# Shaping a nanobody against a RimJ/RimL acetyltransferase

An arginine stands on a short helix of our target, a RimJ/RimL family N-acetyltransferase from Bacillaceae. It offers a binder both a positive charge and a long stalk to lie against, with a proline next door.

Target: MNLNLSTERLHLRPFNPSDAPRVQILANDPRIAETTLNIPYPYSLDDAKSWIDRHSTFIENGEIYPFAIVIRDTNEFVGAISIRPEYRHKRGEIAYWIGQKFWNKGYMTEAAERVVQFGFETLELHKIWGMSLTFNPASGKVLTKVGMTKEGTLREHFYKDGKFLNVDMFGMSKSE

Starting nanobody: EVQLVESGGGLVQAGGSLRLSCVASGIGASTDYMAWYRQPPGNERDWVATIAEDDEWYADSVKGRFTVSRDNAKNTLYLQMNSLEPEDTATYYCWDMIEEIWGQGTLVTVSS

Predicted structure:
Amino acid sequence: MNLNLSTERLHLRPFNPSDAPRVQILANDPRIAETTLNIPYPYSLDDAKSWIDRHSTFIENGEIYPFAIVIRDTNEFVGAISIRPEYRHKRGEIAYWIGQKFWNKGYMTEAAERVVQFGFETLELHKIWGMSLTFNPASGKVLTKVGMTKEGTLREHFYKDGKFLNVDMFGMSKSE
Amino acid sequence: EVQLVESGGGLVQAGGSLRLSCVASGIGASTDYMAWYRQPPGNERDWVATIAEDDEWYADSVKGRFTVSRDNAKNTLYLQMNSLEPEDTATYYCWDMIEEIWGQGTLVTVSS
């Protein structure tokens, strides 16, 4: 299985242990923590190392395929996108974040389009879906731009930092 | 504001050694989160080694032959290159991961 994907401006590749410092530098941002479910603040170098160390098992078992988002021209790591297949139901969930200084440049949409293609063509999935916190409409716009339709809102579905959070659900099917 | 200056490149025979230096200067200069890259002639820039806090990482092609280190008192990053091979020929760059600044590069040529 080829886990080295390309777009017009990006390389999407498996993480290397050496990515840990850049992961830590970019993810250690309260704006990223407040707009994601699983990234704490503060985010340490050990947090990044531990997260990357789990990837080989995830990939070997087909549980999650994490991709580092790298800009071709500068070789800069800017963020992460993953797809989690659920083969019993032929569907996959994408989740992503990008460093704040790289927001609003179209990089996340470009990466997500390529990972959706990977999910349909390589993983042979039927449906790909994602969630967006309702107070983070920029993330939901990425999902809409890649071709997903909003399928509903789950009220108080997650608990984080003393608050219950609403999420919007988005999905798309291969036949569409 | 932050500037990186590499030095120590040159011509060396296969099997030889070189030590590269990267001096960081300017307000906010630090060697805490640094990397070495190299660009072989006509090729893309390849990662070589990273040092961050107390951790070091190396590309497979250089493990056991290259060592990254630093001298915080001098704000200087080093790359000790031993057992050099012709395929190590490249321009070597240091990179400050926090400031996102590259040095000018230093050329290493390894003759067979």

Numbering runs sequentially along each chain, without an antibody scheme. The arginine is the target's R22, and the proline is P21. All structures and binding changes here are computational predictions, with none observed experimentally.

## I to V at position 98

The first mutant shortens the binder's I98, a CDR3 residue resting on the target's I25. As a result of the change, predicted affinity holds, and we keep the starting design. Valine still reaches I25, so the extra carbon seems to add little.

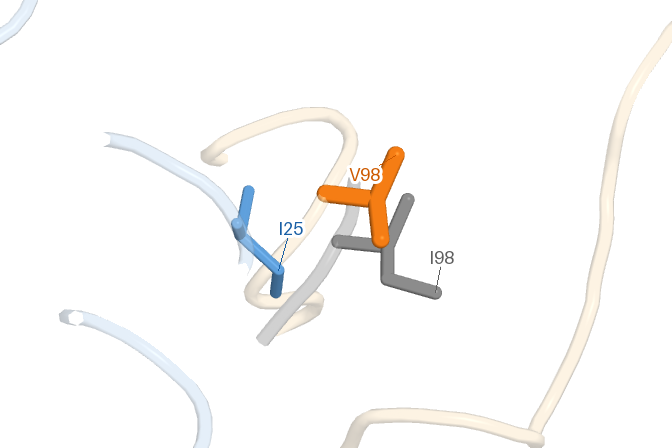
I to V at position 98 beside I25, with the old side chain gray, the new one orange and target residues blue. In every panel, a dashed line is a polar contact in that particular model; the text goes by what most predictions agree on, which may be fewer bonds.

## E to T at position 56, W to K at position 95

The binder's E56, in CDR2, has no lasting target contact, while its W95, in CDR3, lies against the target's R22. Per the model, binding after both changes moves upward, and this mutant becomes the best design so far.

T56 also stays off the target, and K95 puts a positive charge near R22, which should be unfavorable. The binder's W57 gains contact with the target's L45, but other contacts are lost. The gain has no clear explanation, and neither change can be credited alone.

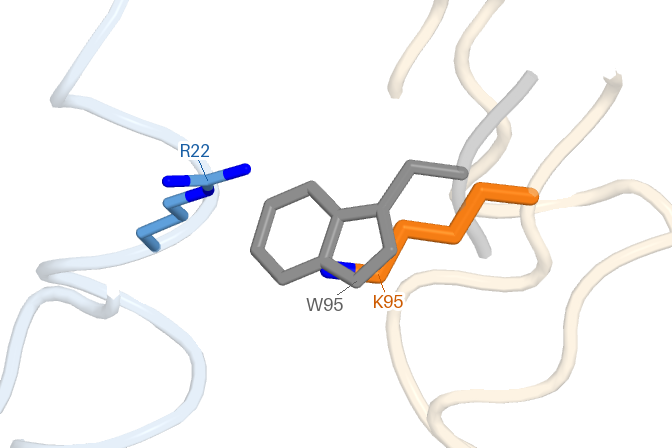
W to K at position 95, beside the target's R22.

## Y to R at position 33

In CDR1, the binder's Y33 covers the target's P21 and I25 and hydrogen-bonds to Q24. Incorporating arginine is predicted to reduce affinity sharply, so we keep tyrosine. The model cannot place this mutant reliably. A flexible, charged chain is probably a poor substitute for a ring on this largely nonpolar patch.

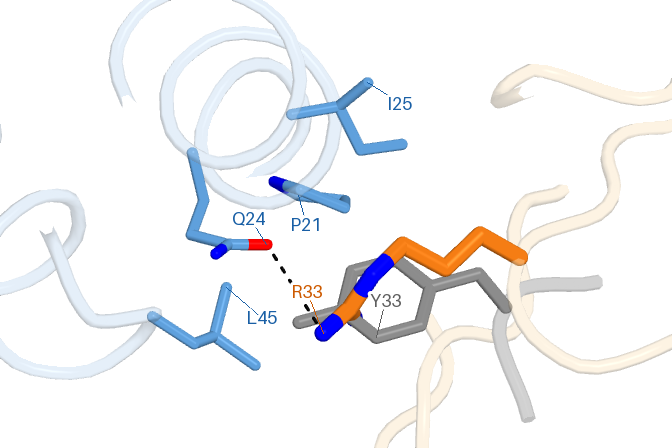
Y to R at position 33, with the target's P21, Q24, I25 and L45.

## T to V at position 50

The binder's T50, in CDR2, only grazes the target's P21. With valine there, computed affinity increases, and we carry the change forward.

V50 sits against the target's S18 and P21, and the binder's framework Y37 gains a hydrogen bond to S18. Valine has threonine's shape with a methyl replacing the hydroxyl, which likely suits the nonpolar proline ring.

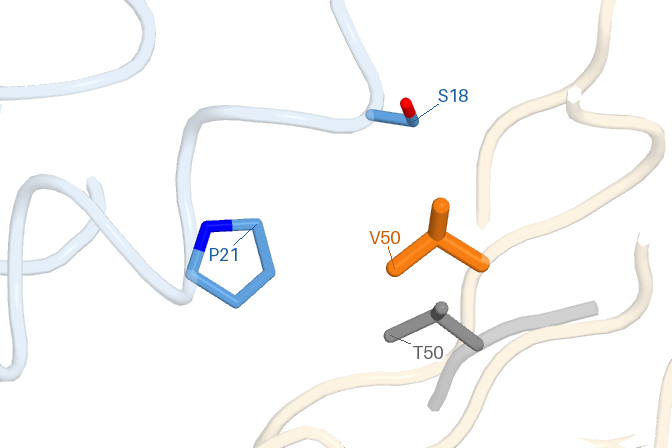
T to V at position 50, with the target's S18 and P21.

## V to I at position 50

This mutant adds one carbon to the binder's V50, which touches the target's S18 and P21. Modelled binding moves downward relative to the best design so far, and valine stays. I50 keeps S18 but loses P21, suggesting that the longer branch cannot settle into the same space.

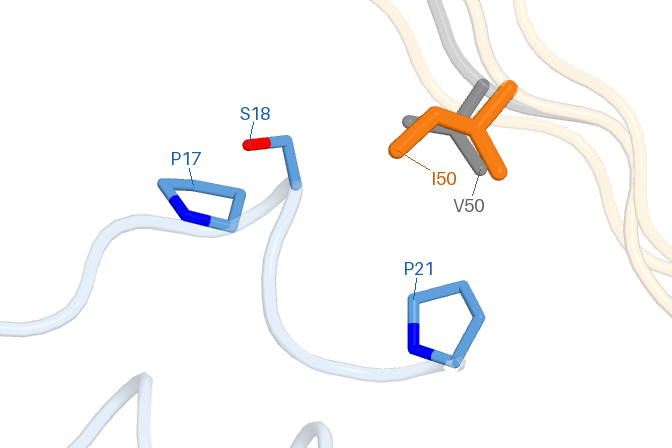
V to I at position 50, with the target's P17, S18 and P21.

## E to Q at position 100

The binder's E100, in CDR3, lies against the target's R22 and E76 and forms a salt bridge with R22. Incorporating glutamine is expected to reduce affinity greatly, and the change is dropped. No dependable complex emerges. Glutamine keeps the shape but loses the charge, so it probably gives up the salt bridge with nothing in return.

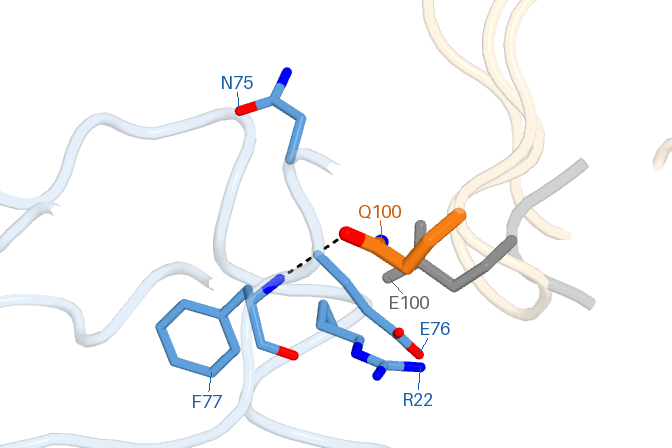
E to Q at position 100, with the target's R22, N75, E76 and F77.

## I to F at position 98, E to K at position 100

The binder's I98 now only brushes the target's R22 and I25, while its E100 pairs with R22. As a result of these two changes, predicted affinity decreases steeply, and we keep neither. The binding arrangement becomes uncertain. Lysine would put a like charge where the salt bridge was, a plausible cause, though phenylalanine may contribute.

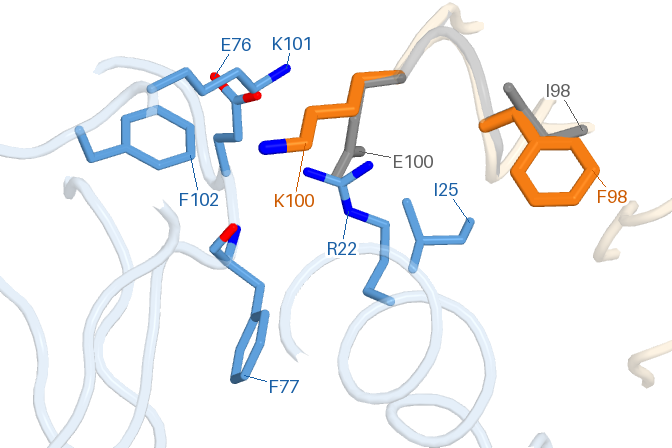
I to F at position 98 and E to K at position 100, laid onto the earlier pose, near the target's R22, I25, E76 and F77.

## V to T at position 50, E to G at position 53

Both positions are in CDR2, where the binder's V50 meets the target's S18 and P21 and its E53 leans on the target's L45. Per the model, binding moves far downward, and the mutant is set aside. It has no trustworthy placement. Threonine has already fared worse than valine here, and glycine may compound that by removing a contact and loosening the loop.

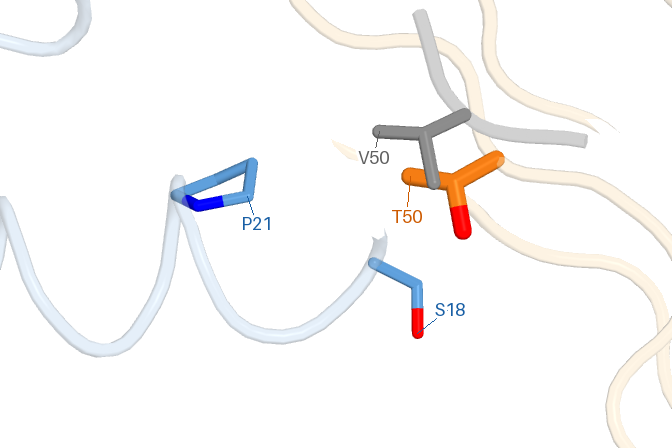
V to T at position 50, beside the target's S18 and P21.

## V to F at position 50, W to N at position 57

The binder's V50 touches the target's S18 and P21. Its W57, also in CDR2, spans the target's P17, P21, L45 and K49 and hydrogen-bonds to the P17 backbone. Incorporating both changes is predicted to reduce affinity severely, so both are discarded.

The model finds no convincing fit. Phenylalanine may crowd position 50, and asparagine cannot cover the area tryptophan does; either could be responsible.

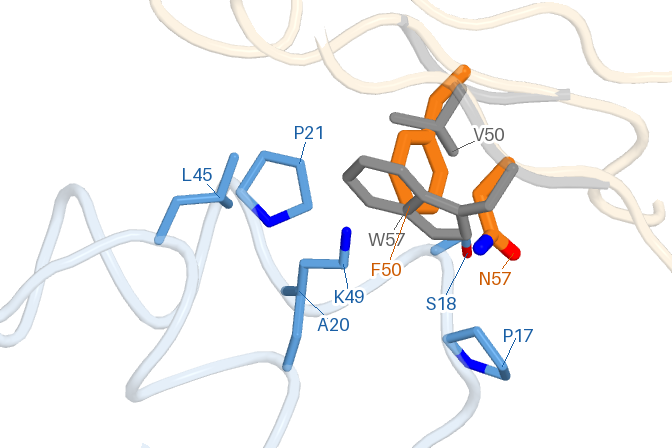
V to F at position 50 and W to N at position 57, laid onto the earlier pose, near the target's P17, S18, P21, L45 and K49.

## E to M at position 100

This mutant replaces the binder's E100, the salt-bridge partner of the target's R22, with an uncharged, flexible chain. As a result, computed affinity decreases greatly, and glutamate stays. The complex is too uncertain to inspect, but methionine's slim nonpolar surface apparently cannot repay the lost charge pair.

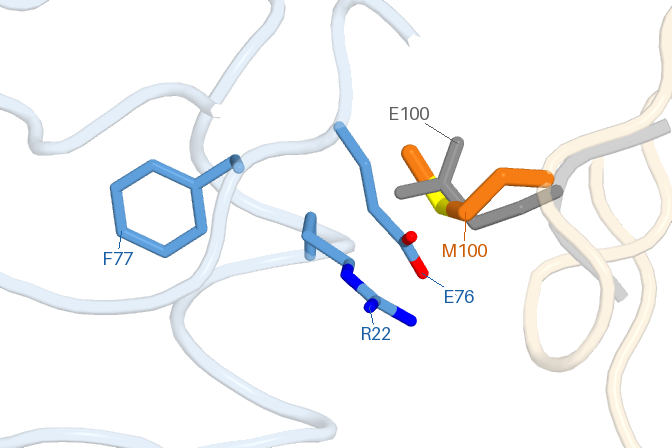
E to M at position 100, with the target's R22, E76 and F77.

## V to E at position 50, I to Y at position 98

The binder's V50 rests on the target's S18 and P21, and its I98 skims the target's R22 and I25. Modelled binding after these changes moves steeply downward, and neither is retained. There is no reliable structure to examine. Burying a carboxylate against proline is likely costly, although tyrosine's share is unknown.

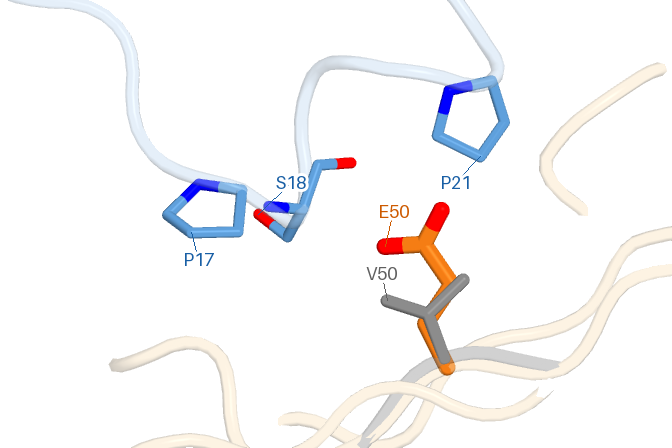
V to E at position 50, laid onto the earlier pose, with the target's P17, S18 and P21.

## M to F at position 97

In CDR3, the binder's M97 touches the target's P21, and its backbone hydrogen-bonds to R22. Incorporating phenylalanine is predicted to boost affinity, making this the best design so far.

F97 keeps both interactions and also reaches the target's S18, while the binder's E100 gains a hydrogen bond to the target's F77 backbone. Aromatic rings stack well on proline, which may explain the gain.

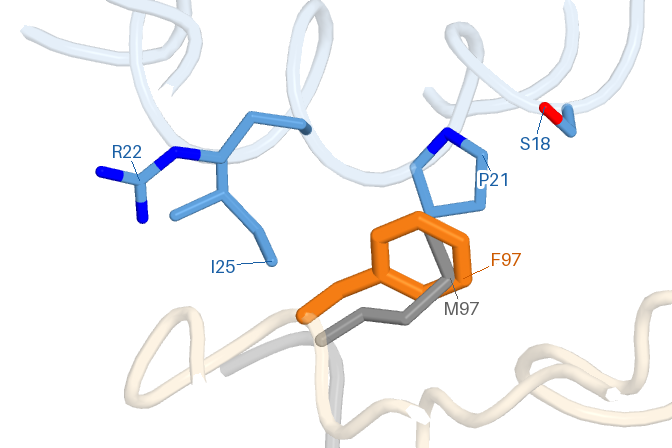
M to F at position 97, with the target's S18, P21, R22 and I25.

## D to E at position 54

The binder's D54, in CDR2, makes no consistent contact with the target. With glutamate in its place, predicted affinity holds, and we leave aspartate. E54 keeps the same charge and is equally out of reach, so the target probably cannot tell them apart.

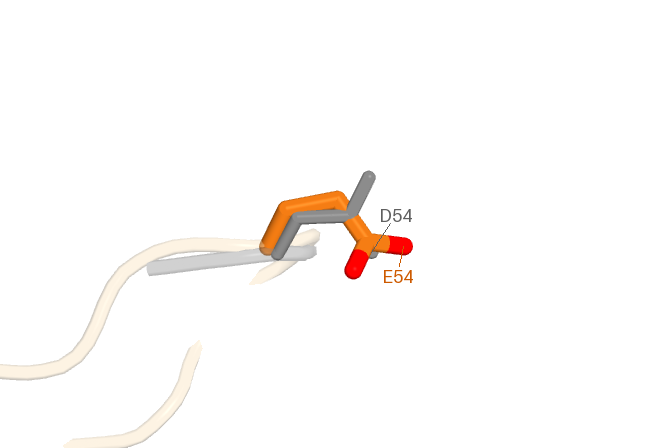
D to E at position 54, with no target residue close enough to draw.

## I to K at position 98, E to W at position 100

The binder's I98 lies at the fringe of the target's R22 and I25. Its E100 touches the target's E76, pairs with R22 and bonds to the F77 backbone. Per the model, binding after both changes moves upward, and we carry both forward.

K98 remains peripheral, but W100 spreads across the target's R22, N75, E76 and F77. The salt bridge is therefore replaceable. Unlike glutamine or methionine, tryptophan offers a broad ring that can lie against arginine, and it removes a negative charge near E76. That is the likeliest explanation, but tryptophan is never tested alone, and the earlier mutants at this position lacked F97.

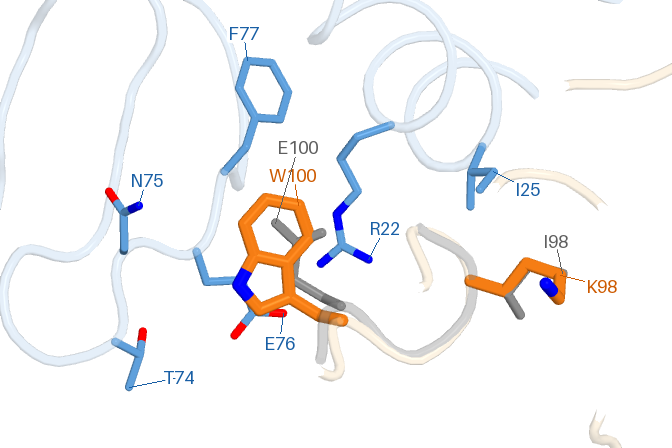
I to K at position 98 and E to W at position 100, with the target's R22, I25, T74, N75, E76 and F77.

## F to L at position 97

The binder's F97 lies on the target's P21, with its backbone bonded to R22. Incorporating leucine is expected to reduce affinity greatly, so phenylalanine stays.

L97 still touches P21, but the bond to R22 disappears, despite small gains elsewhere. Phenylalanine and methionine both support that bond, so leucine's shorter, branched shape may seat the loop differently.

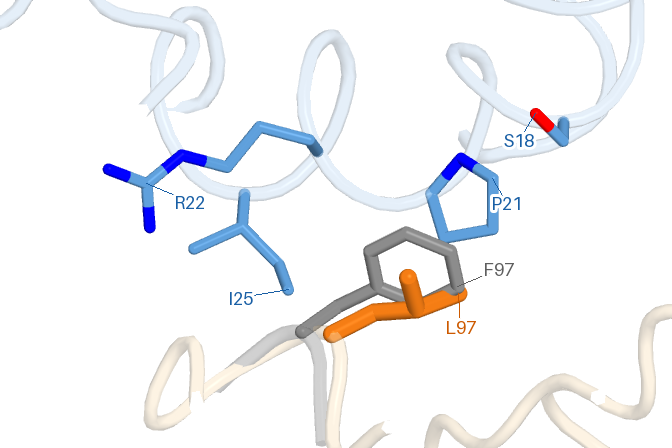
F to L at position 97, with the target's S18, P21, R22 and I25.

## A to I at position 52, F to N at position 97

The binder's A52, in CDR2, just reaches the target's P21 and L45, while its F97 engages P21 and R22. As a result of the two changes, computed affinity decreases sharply, and we reject the pair. The model cannot settle on a complex. Asparagine removes nonpolar cover from the proline, and isoleucine may crowd it, but their effects cannot be separated.

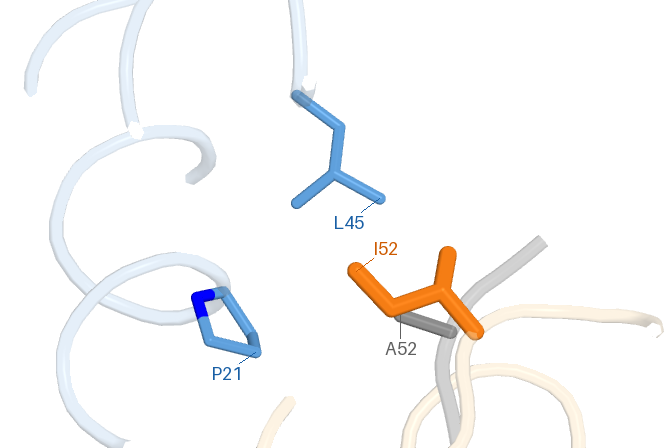
A to I at position 52, laid onto the earlier pose, with the target's P21 and L45.

## W to L at position 57

The binder's W57 bridges the target's P17, P21, L45 and K49 and bonds to the P17 backbone. With leucine, modelled binding moves far downward, and we keep tryptophan.

L57 has no lasting target contact, and the nanobody shifts, losing its Y37 bond to the target's S18 and its E53 contact with L45. Tryptophan's breadth and hydrogen-bonding ability seem to hold the nanobody in position.

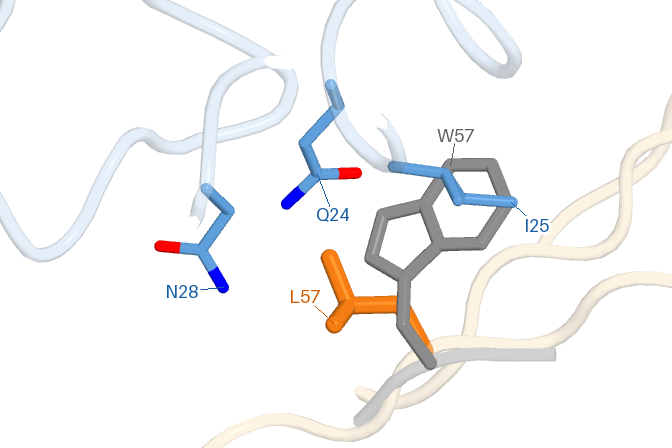
W to L at position 57, with the old binder laid onto the new pose and the target's Q24, I25 and N28 drawn.

## V to T at position 50, K to R at position 98

The binder's V50 meets the target's S18 and P21, while its K98 only grazes the target's R22 and I25. Incorporating both changes is predicted to reduce affinity heavily, so neither is kept. No credible docking results. Returning a hydroxyl to the proline's side probably hurts, though arginine near R22 may add repulsion.

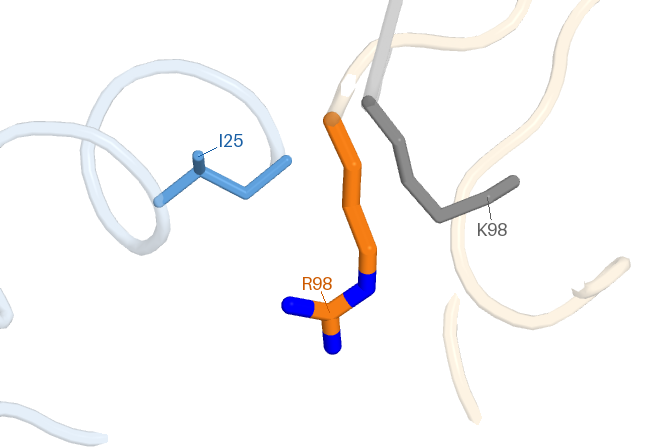
K to R at position 98, beside the target's I25.

## What this target wants

The best design overall carries V50, T56, K95, F97, K98 and W100. It is predicted to bind far better than the starting nanobody, with a confidently modelled interface.

Final nanobody: EVQLVESGGGLVQAGGSLRLSCVASGIGASTDYMAWYRQPPGNERDWVAVIAEDDTWYADSVKGRFTVSRDNAKNTLYLQMNSLEPEDTATYYCKDFKEWIWGQGTLVTVSS

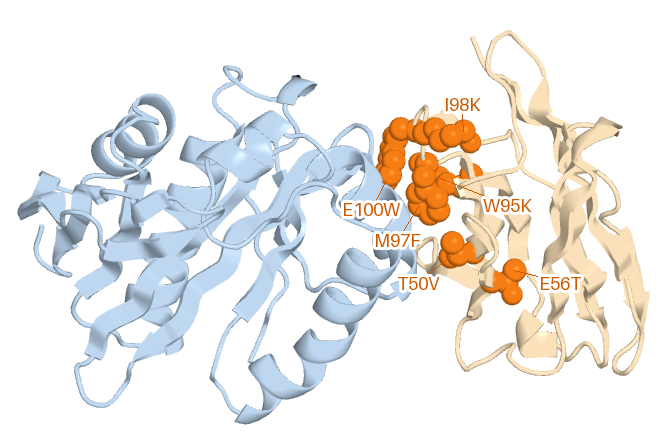
The final complex, with the target pale blue, the binder pale orange and side chains that differ from the start as orange spheres.

The predictions favor surrounding the target's P21 with well-fitted, largely nonpolar side chains: aromatic rings at binder positions 33, 57 and 97, and a small valine at 50. Hydrogen bonds accompany this packing, from the binder's Y33 to Q24, Y37 to S18, W57 to the P17 backbone, and the F97 backbone to R22. At the rim, the binder's D55 pairs with the target's K49.

Facing the target's R22, binder position 100 appears to need either glutamate's salt bridge or tryptophan's broad face, the latter favored in combination with K98. Positions 54 and 98 tolerate the conservative changes tried singly.

The predictions argue against arginine at 33, polar or larger residues at 50, leucine in place of the rings at 57 and 97, and glutamine or methionine at 100. Nonpolar character alone seems insufficient here, because the shape must also fit.